Side-chain swaps in a minibinder against an actinomycete GDSL-like lipase

The target is a GDSL-like Lipase/Acylhydrolase family protein from Actinomycetes.

Target sequence: MRRSVLSSCLSTAFAVTLLPLSAPVATAADAESSDSLEYVALGDSYASGVGTGDYIGESGDCRRSELAYPSLAAAEAGAESFAFAACAGAETADVLDGQLAPLSRSTDVVTVSVGGNDAGFVPVVTSCATGGDQACDDAVTEAENYAAEQLPGQLADTYDAIAAEAPEARVGVVGYPRLFELGACLSPLSEFERQRLNEAAETLNRAVSEQARAAGFTFLDVEDDFEGHGACGTQPWINGVSYPIGESYHPNAAGHERGMLPSVVEFLSGAQRTSSVPPSAS

Starting binder sequence: DSDETIIAILYLEDGEDIDVDDLEDDDLVLITLEDPDGNLRQVLKQNKDLTDEQSEALKDYIRSQQ

Here is the predicted structure of the unmutated complex.
């Protein structure tokens, strides 16, 4: 006669222990959600990607590009939310009037590049390219005076509005690249004119950097990252005179990926580190 | 001033199929010139500032794109 007597280990640890273990599943779900980054990119044509030659059709005249550094940085950072508001031709007033809507208290990081159009970048380059060295020197001097005397207030107002709309965000102000290599070049711009335009970019970046610092923002200096890669270089990251004319003297795809992106990705990484869940104290 | 040869001409204004009748005074044109020694230079000009030869070269280029 068989007796099956070994059924008695069924009972006690099984029902009570499983309910407490359900709490770690909620913790794992919370850890998954901690990989969220909200990134908003603001600014002008240097941020939108004019010069890359490949534009997001829905962006229309803003000429936003998937090849632009904001798109590349958002993808590399794995941003959960990316709002790309930069627009070709934008001045500080256009950022204020039309680009702030994506900003919120939940925005983690912002990049902005603006001020070149306020200082008259297109008229200055046109005067240099068509008017000769004296007209260029006069136009550059006027733009440098504007950048030193009028632009700081316009940048301060713009940066204050960004800070007000995204009070928890880290804000990176992306500077303008070095535009030209000097020396022999087939160009409508003389070496003197190219040197003057590089000096104008330095003056603009100085004004932008000062106002970024005053706002408590980080200035991302990319000027020296473009050294050796300006227009008239052997491996240019800045377009020369181009069709359509608006792409002239803007970063190409390589300029965005290799000249602008590294500093921006490093900046975005700082935002991700600050949002990391601290290690448990056990 | 006519000892240079027009090597290339590029109409820089953004637009659909441009007709010669659509040219505006301030439209930008890039011209590559070659001197008798083979040296190259480039000039950027507004349409209103083109020489007669340059203006005809621009119009011929635009017609060839039709």
């Amino acid at each position: 006669m068989r007796r099956s007597v070994l059924s008695s280990c069924l009972s006690t640890a099984f029902a009570v222990t499983l309910l407490p273990l359900s709490a770690p599943v909620a913790t794992a779900a919370d850890a998954e959600s901690s990989d969220s980054l909200e990134y908003v990119a603001l600014g002008d044509s240097y941020a939108s990607g004019v010069g890359t030659g490949d534009y997001i059709g829905e962006s229309g005249d803003c000429r936003r590009s998937e090849l632009a550094y904001p798109s590349l940085a958002a993808a590399e950072a794995g941003a959960e939310s990316f709002a790309f508001a930069a627009c070709a031709g934008a001045e500080t007033a256009d950022v204020l009037d039309g680009q702030l809507a994506p900003l919120s208290r939940s925005t983690d990081v912002v990049t902005v590049s603006v001020g070149g159009n306020d200082a008259g970048f297109v008229p200055v380059v046109t005067s240099c390219a068509t008017g000769g060295d004296q007209a260029c020197d006069d136009a550059v001097t006027e733009a440098e005076n504007y950048a030193a005397e009028q632009l700081p207030g316009q940048l301060a107002d713009t940066y204050d509005a960004i800070a007000a709309e995204a009070p928890e965000a880290r804000v990176g102000v992306v500077g303008y690249p070095r535009l030209f290599e000097l020396g022999a070049c087939l160009s409508p711009l003389s070496e003197f004119e190219r040197q003057r335009l590089n000096e104008a970019a330095e003056t603009l970046n100085r004004a932008v950097s000062e106002q970024a610092r005053a706002a408590g923002f980080t200035f991302l200096d990319v000027e020296d990252d473009f050294e050796g890669h300006g227009a008239c270089g052997t491996q240019p990251w800045i377009n020369g005179v181009s069709y359509p004319i608006g792409e002239s003297y803007h970063p190409n795809a390589a300029g965005h990926e290799r000249g602008m992106l590294p500093s921006v990705v490093e900046f975005l990484s700082g935002a991700q580190r600050t949002s990391s869940v601290p290690p448990s104290a056990s | 001033d006519s000892d240079e040869t027009i090597i290339a001409i590029l109409y820089l204004e953004d637009g659909e199929d441009i007709d010669v009748d659509d040219l505006e005074d301030d439209d930008l044109v890039l011209i590559t010139l070659e001197d008798p020694d083979g040296n190259l230079r480039q000039v950027l000009k507004q349409n209103k500032d083109l020489t007669d030869e340059q203006s005809e070269a621009l119009k011929d280029y635009i017609r060839s794109q039709q």

All structures and effects described here are computed predictions, not measurements, and real binding may differ.

The first mutant carries the binder swaps Leu12Val, Leu30Val and Leu44Tyr, and is predicted to weaken binding greatly. In the starting design, these leucines cover a largely nonpolar target surface: Leu12 meets Val241 and Ile245, Leu30 meets Pro188 and Val241, and Leu44 meets Ala129, Thr130 and Pro188. The mutant has no reliable placement, perhaps because the valines fall short or tyrosine is too bulky. The starting design remains the current lead.

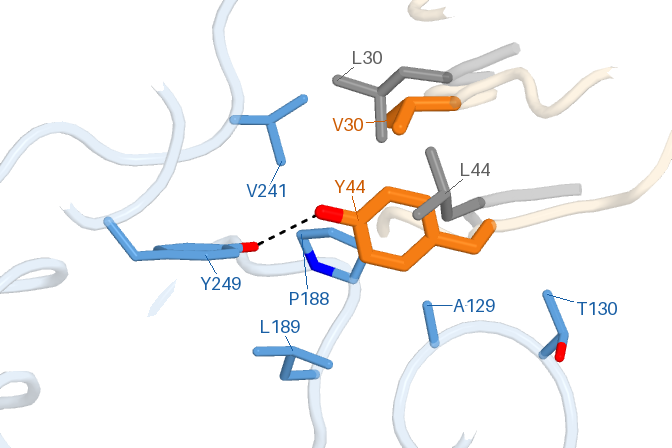
Leu44Tyr and Leu30Val near target Ala129, Thr130, Pro188 and Val241, with old side chains gray, new ones orange and target residues blue. Here and below, any dashes link polar atoms that lie close in one sampled model; the text goes by what most predictions agree on, which may be fewer bonds.

Glu13Phe, Leu40Phe, Leu44Gln and Lys45Thr together are predicted to weaken binding sharply, leaving the complex uncertain. Binder Glu13 and Lys45 only graze the target, whereas Leu40 rests on its Leu186. A polar amide in place of Leu44 may suit the target's Ala129 and Pro188 poorly.

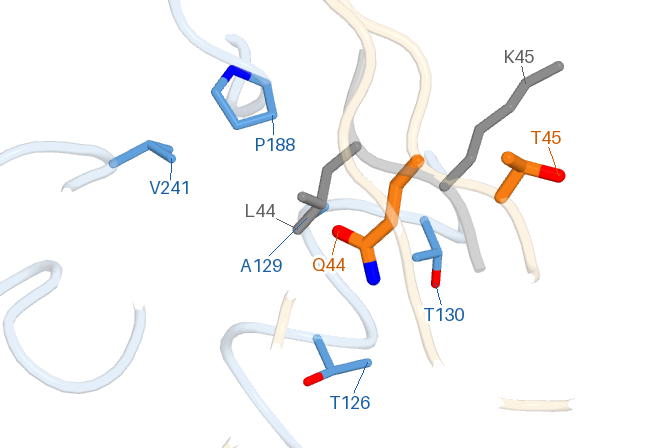
Leu44Gln and Lys45Thr beside target Ala129, Thr130 and Pro188.

With Leu10Arg, Leu12Ile and Leu28Phe, predicted binding is essentially unchanged. The binder's Phe28 extends from target Ile245 to Thr126 and Thr130, and its Arg10 brushes Val241. Ile12 keeps the leucine's packing but loses its backbone hydrogen bond to target Ile245, while binder Asp14 loses its salt bridge to Arg63 and its contact with Pro244. Gains and losses may cancel, and the current lead stands.

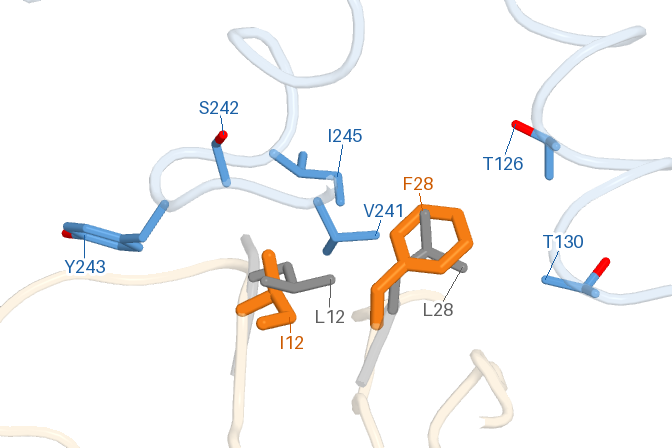
Leu12Ile and Leu28Phe among target Thr126, Thr130, Val241 and Ile245.

Combining Tyr11Asp, Leu28Met and Lys45Glu is predicted to weaken binding. The swapped residues keep much the same contacts, and binder Leu10 gains one with target Tyr243. However, binder Asp14 parts from the target's Arg63 and Pro244, and Leu44 from its Thr130. The cost may lie in these indirect losses, though their cause is unclear.

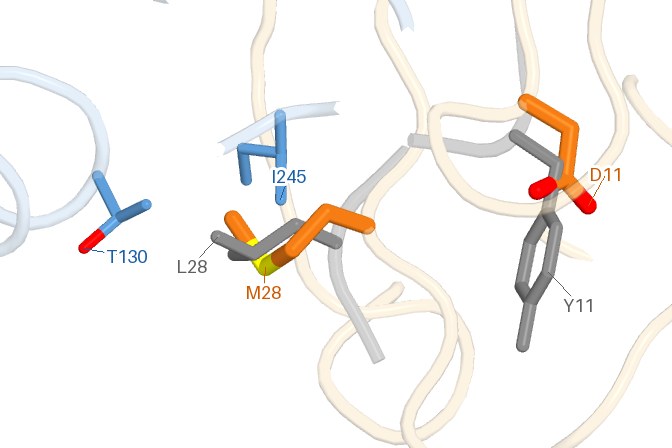
Leu28Met and Tyr11Asp, shown with target Thr130 and Ile245.

The mutant bearing Leu12Phe, Leu30Ile, Val43Glu and Leu44Lys is predicted to weaken binding severely, and no dependable arrangement emerges. It reshapes both binder leucines on target Val241 and introduces charges at 43 and 44, near target Pro188. Burying charge against a proline ring would probably be costly.

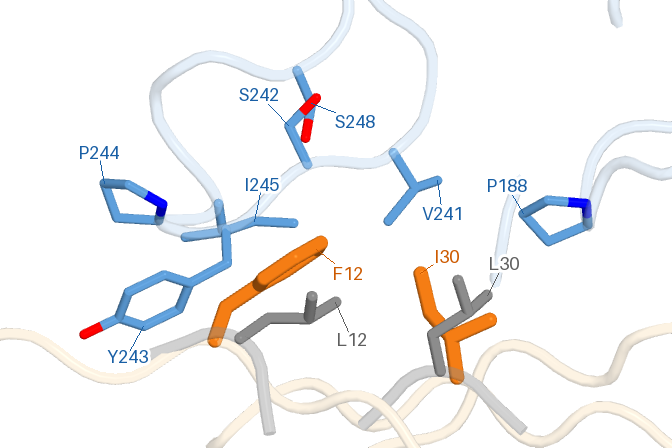
Leu12Phe and Leu30Ile overlaid on the earlier pose, near target Pro188, Val241 and Ile245.

Asp14Tyr, Arg41Trp, Gln42Leu and Leu44Tyr are jointly predicted to weaken binding by a wide margin. Tyrosine cannot reproduce Asp14's salt bridge to target Arg63, and leucine lacks the amide of Gln42, which lies along target Leu186, Ser187 and Pro188. Either loss could matter, as could the added aromatic bulk, but the mutant's placement is too uncertain to tell.

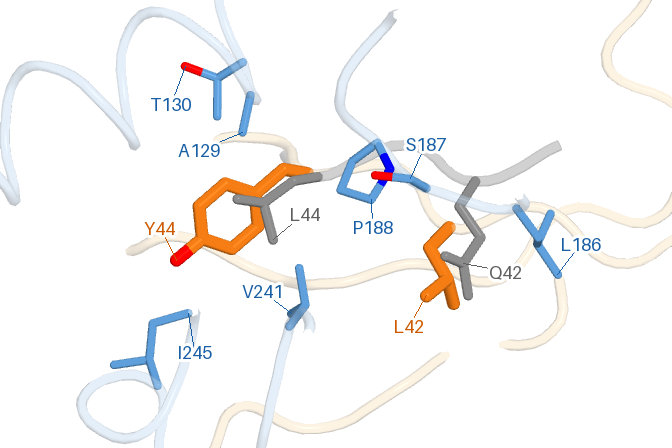
Gln42Leu and Leu44Tyr overlaid on the earlier pose, near target Thr130, Leu186, Ser187 and Pro188.

For Tyr11Asp, Asp14Asn, Leu30Arg and Leu44Asn, the prediction is much weaker binding, without a settled complex. The binder loses the charge that pairs with target Arg63, and both its leucines on target Pro188 become polar. That hydrophobic patch probably offers little to compensate arginine or asparagine for shedding water.

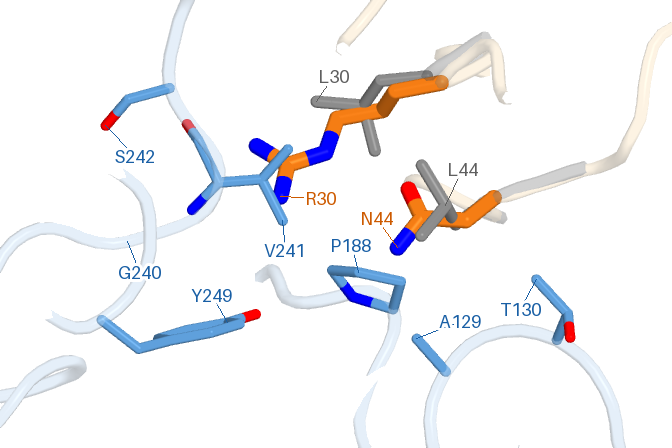
Leu44Asn and Leu30Arg overlaid on the earlier pose, near target Ala129, Pro188 and Val241.

Leu12Tyr, Leu30Val and Gln42Leu are predicted to weaken binding drastically. Binder Leu44 is retained, yet no credible fit results. A larger residue at 12 and a shorter one at 30 may spoil the packing around target Val241, suggesting that shape matters as well as hydrophobicity.

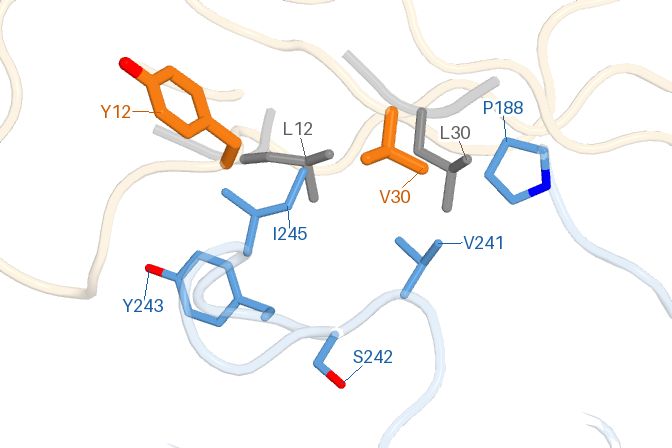
Leu12Tyr and Leu30Val around target Pro188, Val241 and Ile245.

The combination of Leu28Met, Leu40Pro and Leu44Met is predicted to strengthen binding. Binder Met44 keeps the leucine's contacts and also reaches target Val241, Met28 adds target Thr130 to Ile245, and Pro40 still lies against target Leu186. Long, flexible, nonpolar methionines plausibly fill this surface more completely. No swap can be credited alone, and Leu28Met also appeared in a mutant predicted to bind less well. All three are carried forward in the new current lead.

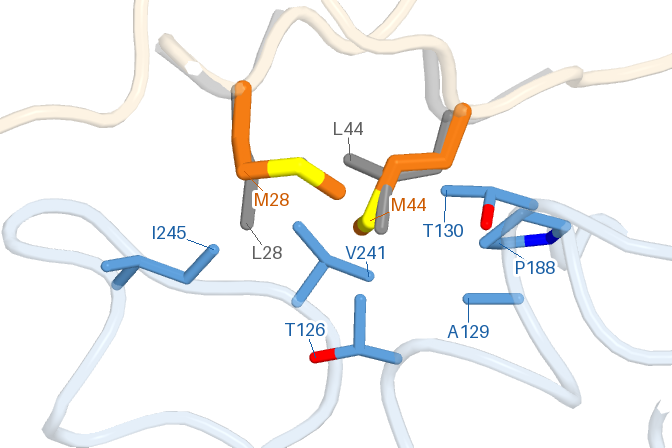
Leu44Met and Leu28Met against target Ala129, Thr130, Pro188, Val241 and Ile245.

On this background, Leu30Arg, Gln42Trp, Met44Asp and Lys45Asn are predicted to weaken binding heavily. Charged groups replace the binder's nonpolar cover on target Pro188 and Val241, and a large indole replaces the glutamine beside target Ser187. Buried charge or crowding could explain why the mutant finds no clear position.

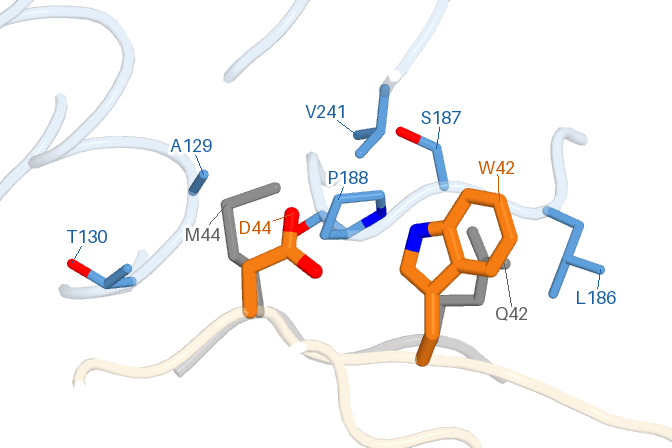
Gln42Trp and Met44Asp overlaid on the earlier pose, near target Leu186, Ser187, Pro188 and Val241.

Introducing Leu12Asp, Glu13Pro, Gln42Leu and Met44Val is predicted to weaken binding substantially, and the docking becomes unreliable. Aspartate seems ill suited to the target's Val241 and Ile245, and proline may distort the binder loop that hydrogen-bonds to Ile245. Valine also lacks the reach of Met44.

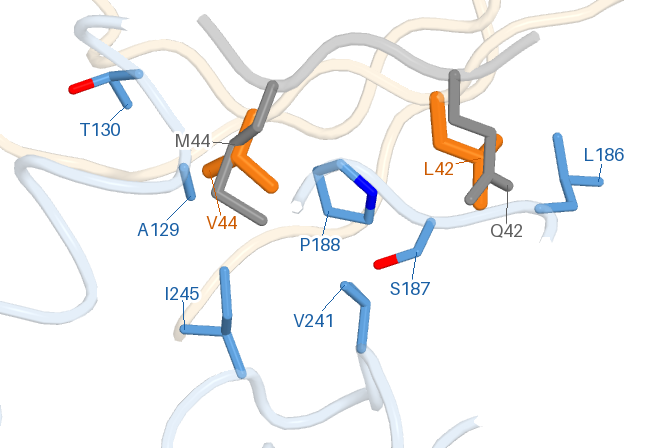
Met44Val and Gln42Leu beside target Ala129, Thr130, Leu186 and Pro188.

Leu10Met, Glu13Met, Glu24Lys and Gln46Arg are together predicted to strengthen binding. Binder Met13 packs against target Ile245, which the glutamate only skimmed, and Arg46 hydrogen-bonds to target Thr130, where the glutamine had no stable contact. Met10 lightly touches target Tyr243, and Lys24 has no lasting partner. The gain probably comes from positions 13 and 46, though neither is tested alone. This mutant, with all four swaps, becomes the current lead.

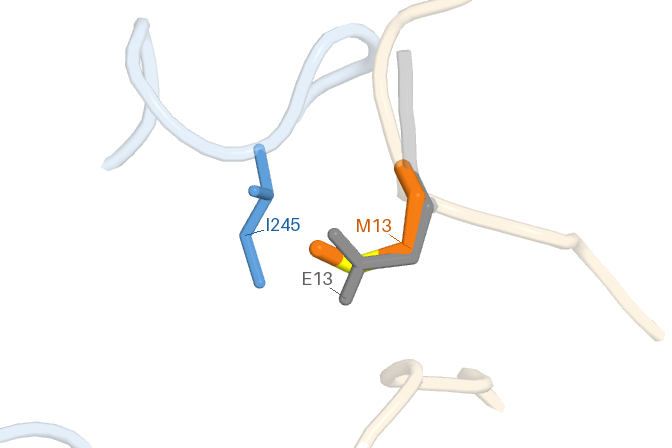
Glu13Met next to target Ile245.

Tyr11Trp, Met13Ile, Gly15Val and Leu30Lys are predicted to weaken binding markedly, with no trustworthy placement. In the current lead, the backbone of binder Gly15 hydrogen-bonds to target Tyr243, and valine may disfavor the loop shape this requires. Lys30 would also bring charge to the target's Pro188 and Val241.

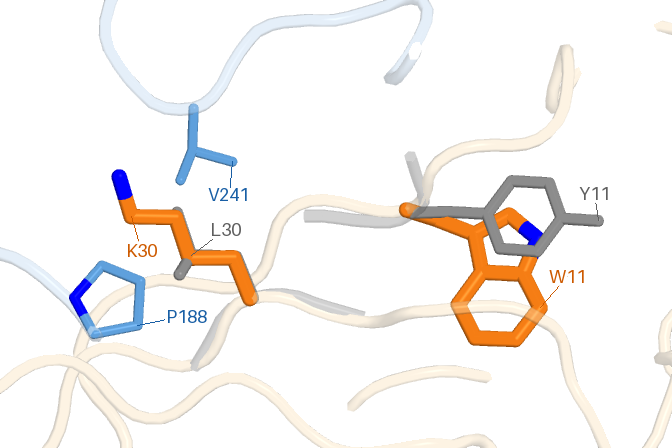
Leu30Lys and Tyr11Trp overlaid on the earlier pose, with target Pro188 and Val241.

When Arg41Tyr, Gln42Tyr and Arg46Lys are made together, predicted binding weakens greatly and the complex is poorly defined. The tyrosines may fit badly along the target loop from Leu186 to Pro188, and lysine may not reproduce arginine's hydrogen bond to target Thr130. Losing that bond seems insufficient by itself, since earlier leads lack it.

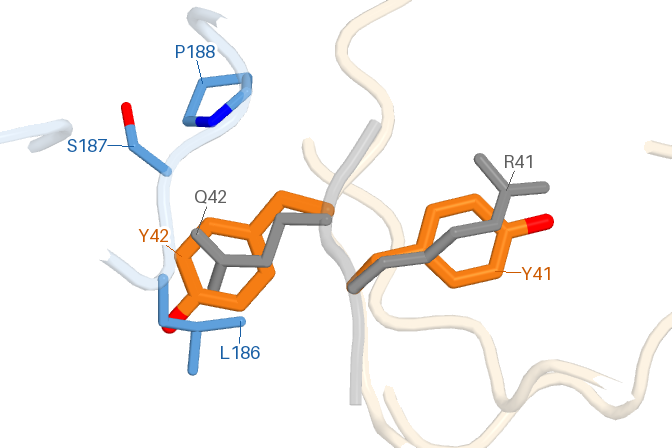
Gln42Tyr and Arg41Tyr along target Leu186, Ser187 and Pro188.

The mutant with Tyr11Glu, Arg41Leu and Gln42Glu is predicted to weaken binding steeply, again without a reliable fit. Binder Tyr11 and Arg41 make only glancing contacts, so suspicion falls on Gln42, whose replacement is similar in size but brings charge to target Leu186 and Pro188. Effects on the binder's own fold remain possible.

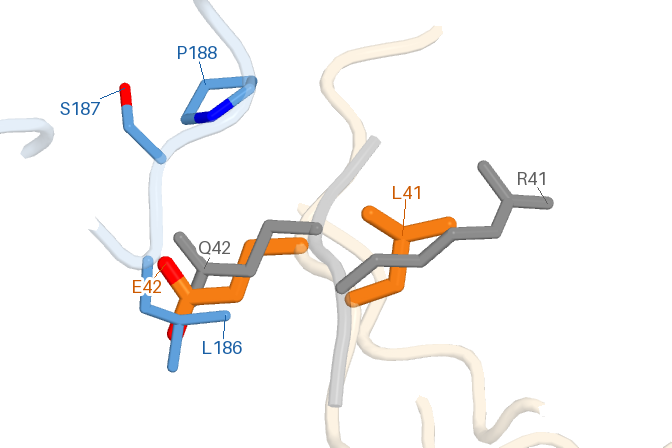
Gln42Glu and Arg41Leu overlaid on the earlier pose, near target Leu186, Ser187 and Pro188.

Leu12Met, Val43Thr and Met44Val are predicted to weaken binding considerably. Binder Met12 keeps its packing and backbone bond with target Ile245 but trades Val241 for Ser242 and Tyr243. Val44 also loses target Val241, while Thr43 stays peripheral. Elsewhere, binder Met13 leaves target Ile245 and Leu30 leaves target Pro188. The hydrophobic center appears to loosen, and the current lead is kept.

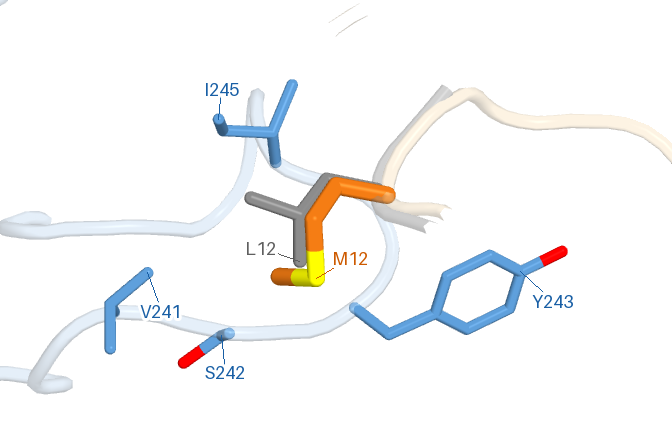
Leu12Met among target Val241, Ser242, Tyr243 and Ile245.

The best design overall therefore carries Leu10Met, Glu13Met, Glu24Lys, Leu28Met, Leu40Pro, Leu44Met and Gln46Arg. Its interface is confidently modelled, and it is predicted to bind far more strongly than the starting design.

Final binder sequence: DSDETIIAIMYLMDGEDIDVDDLKDDDMVLITLEDPDGNPRQVMKRNKDLTDEQSEALKDYIRSQQ

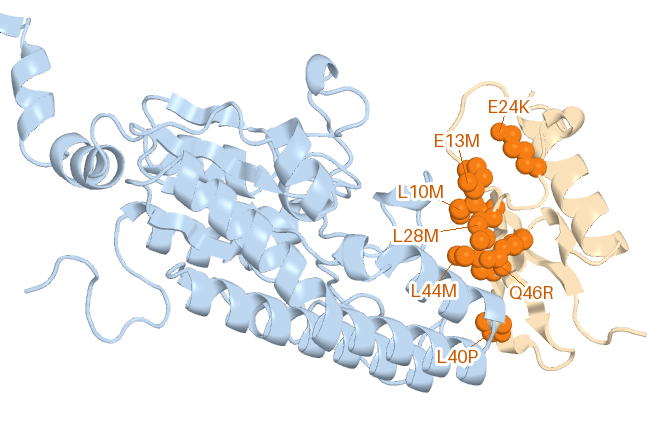
The final complex, with the target pale blue, the binder pale orange and side chains that differ from the start as orange spheres.

For this target, the predictions favor close nonpolar packing over its Pro188, Val241 and Ile245. In the binder, that means leucine at 12 and 30 and a long, flexible side chain such as methionine at 44, supported by methionines at 13 and 28. Isoleucine at 12 and phenylalanine at 28 appear tolerable in combination. The target's Leu186 accepts leucine or proline at binder position 40, and its loop from Leu186 to Pro188 appears to prefer neutral glutamine at 42. At the edges, the favored binder residues are Asp14 for a salt bridge to target Arg63, Gly15 for a backbone bond to target Tyr243, and Arg46 for a hydrogen bond to target Thr130.

The predictions argue against charged, polar, aromatic or shortened side chains at binder positions 12 and 44, and against replacing Leu30 or Gln42, since every mutant altering either is predicted to bind far more weakly. Because the swaps always come in groups, these preferences are inferred from patterns across mutants.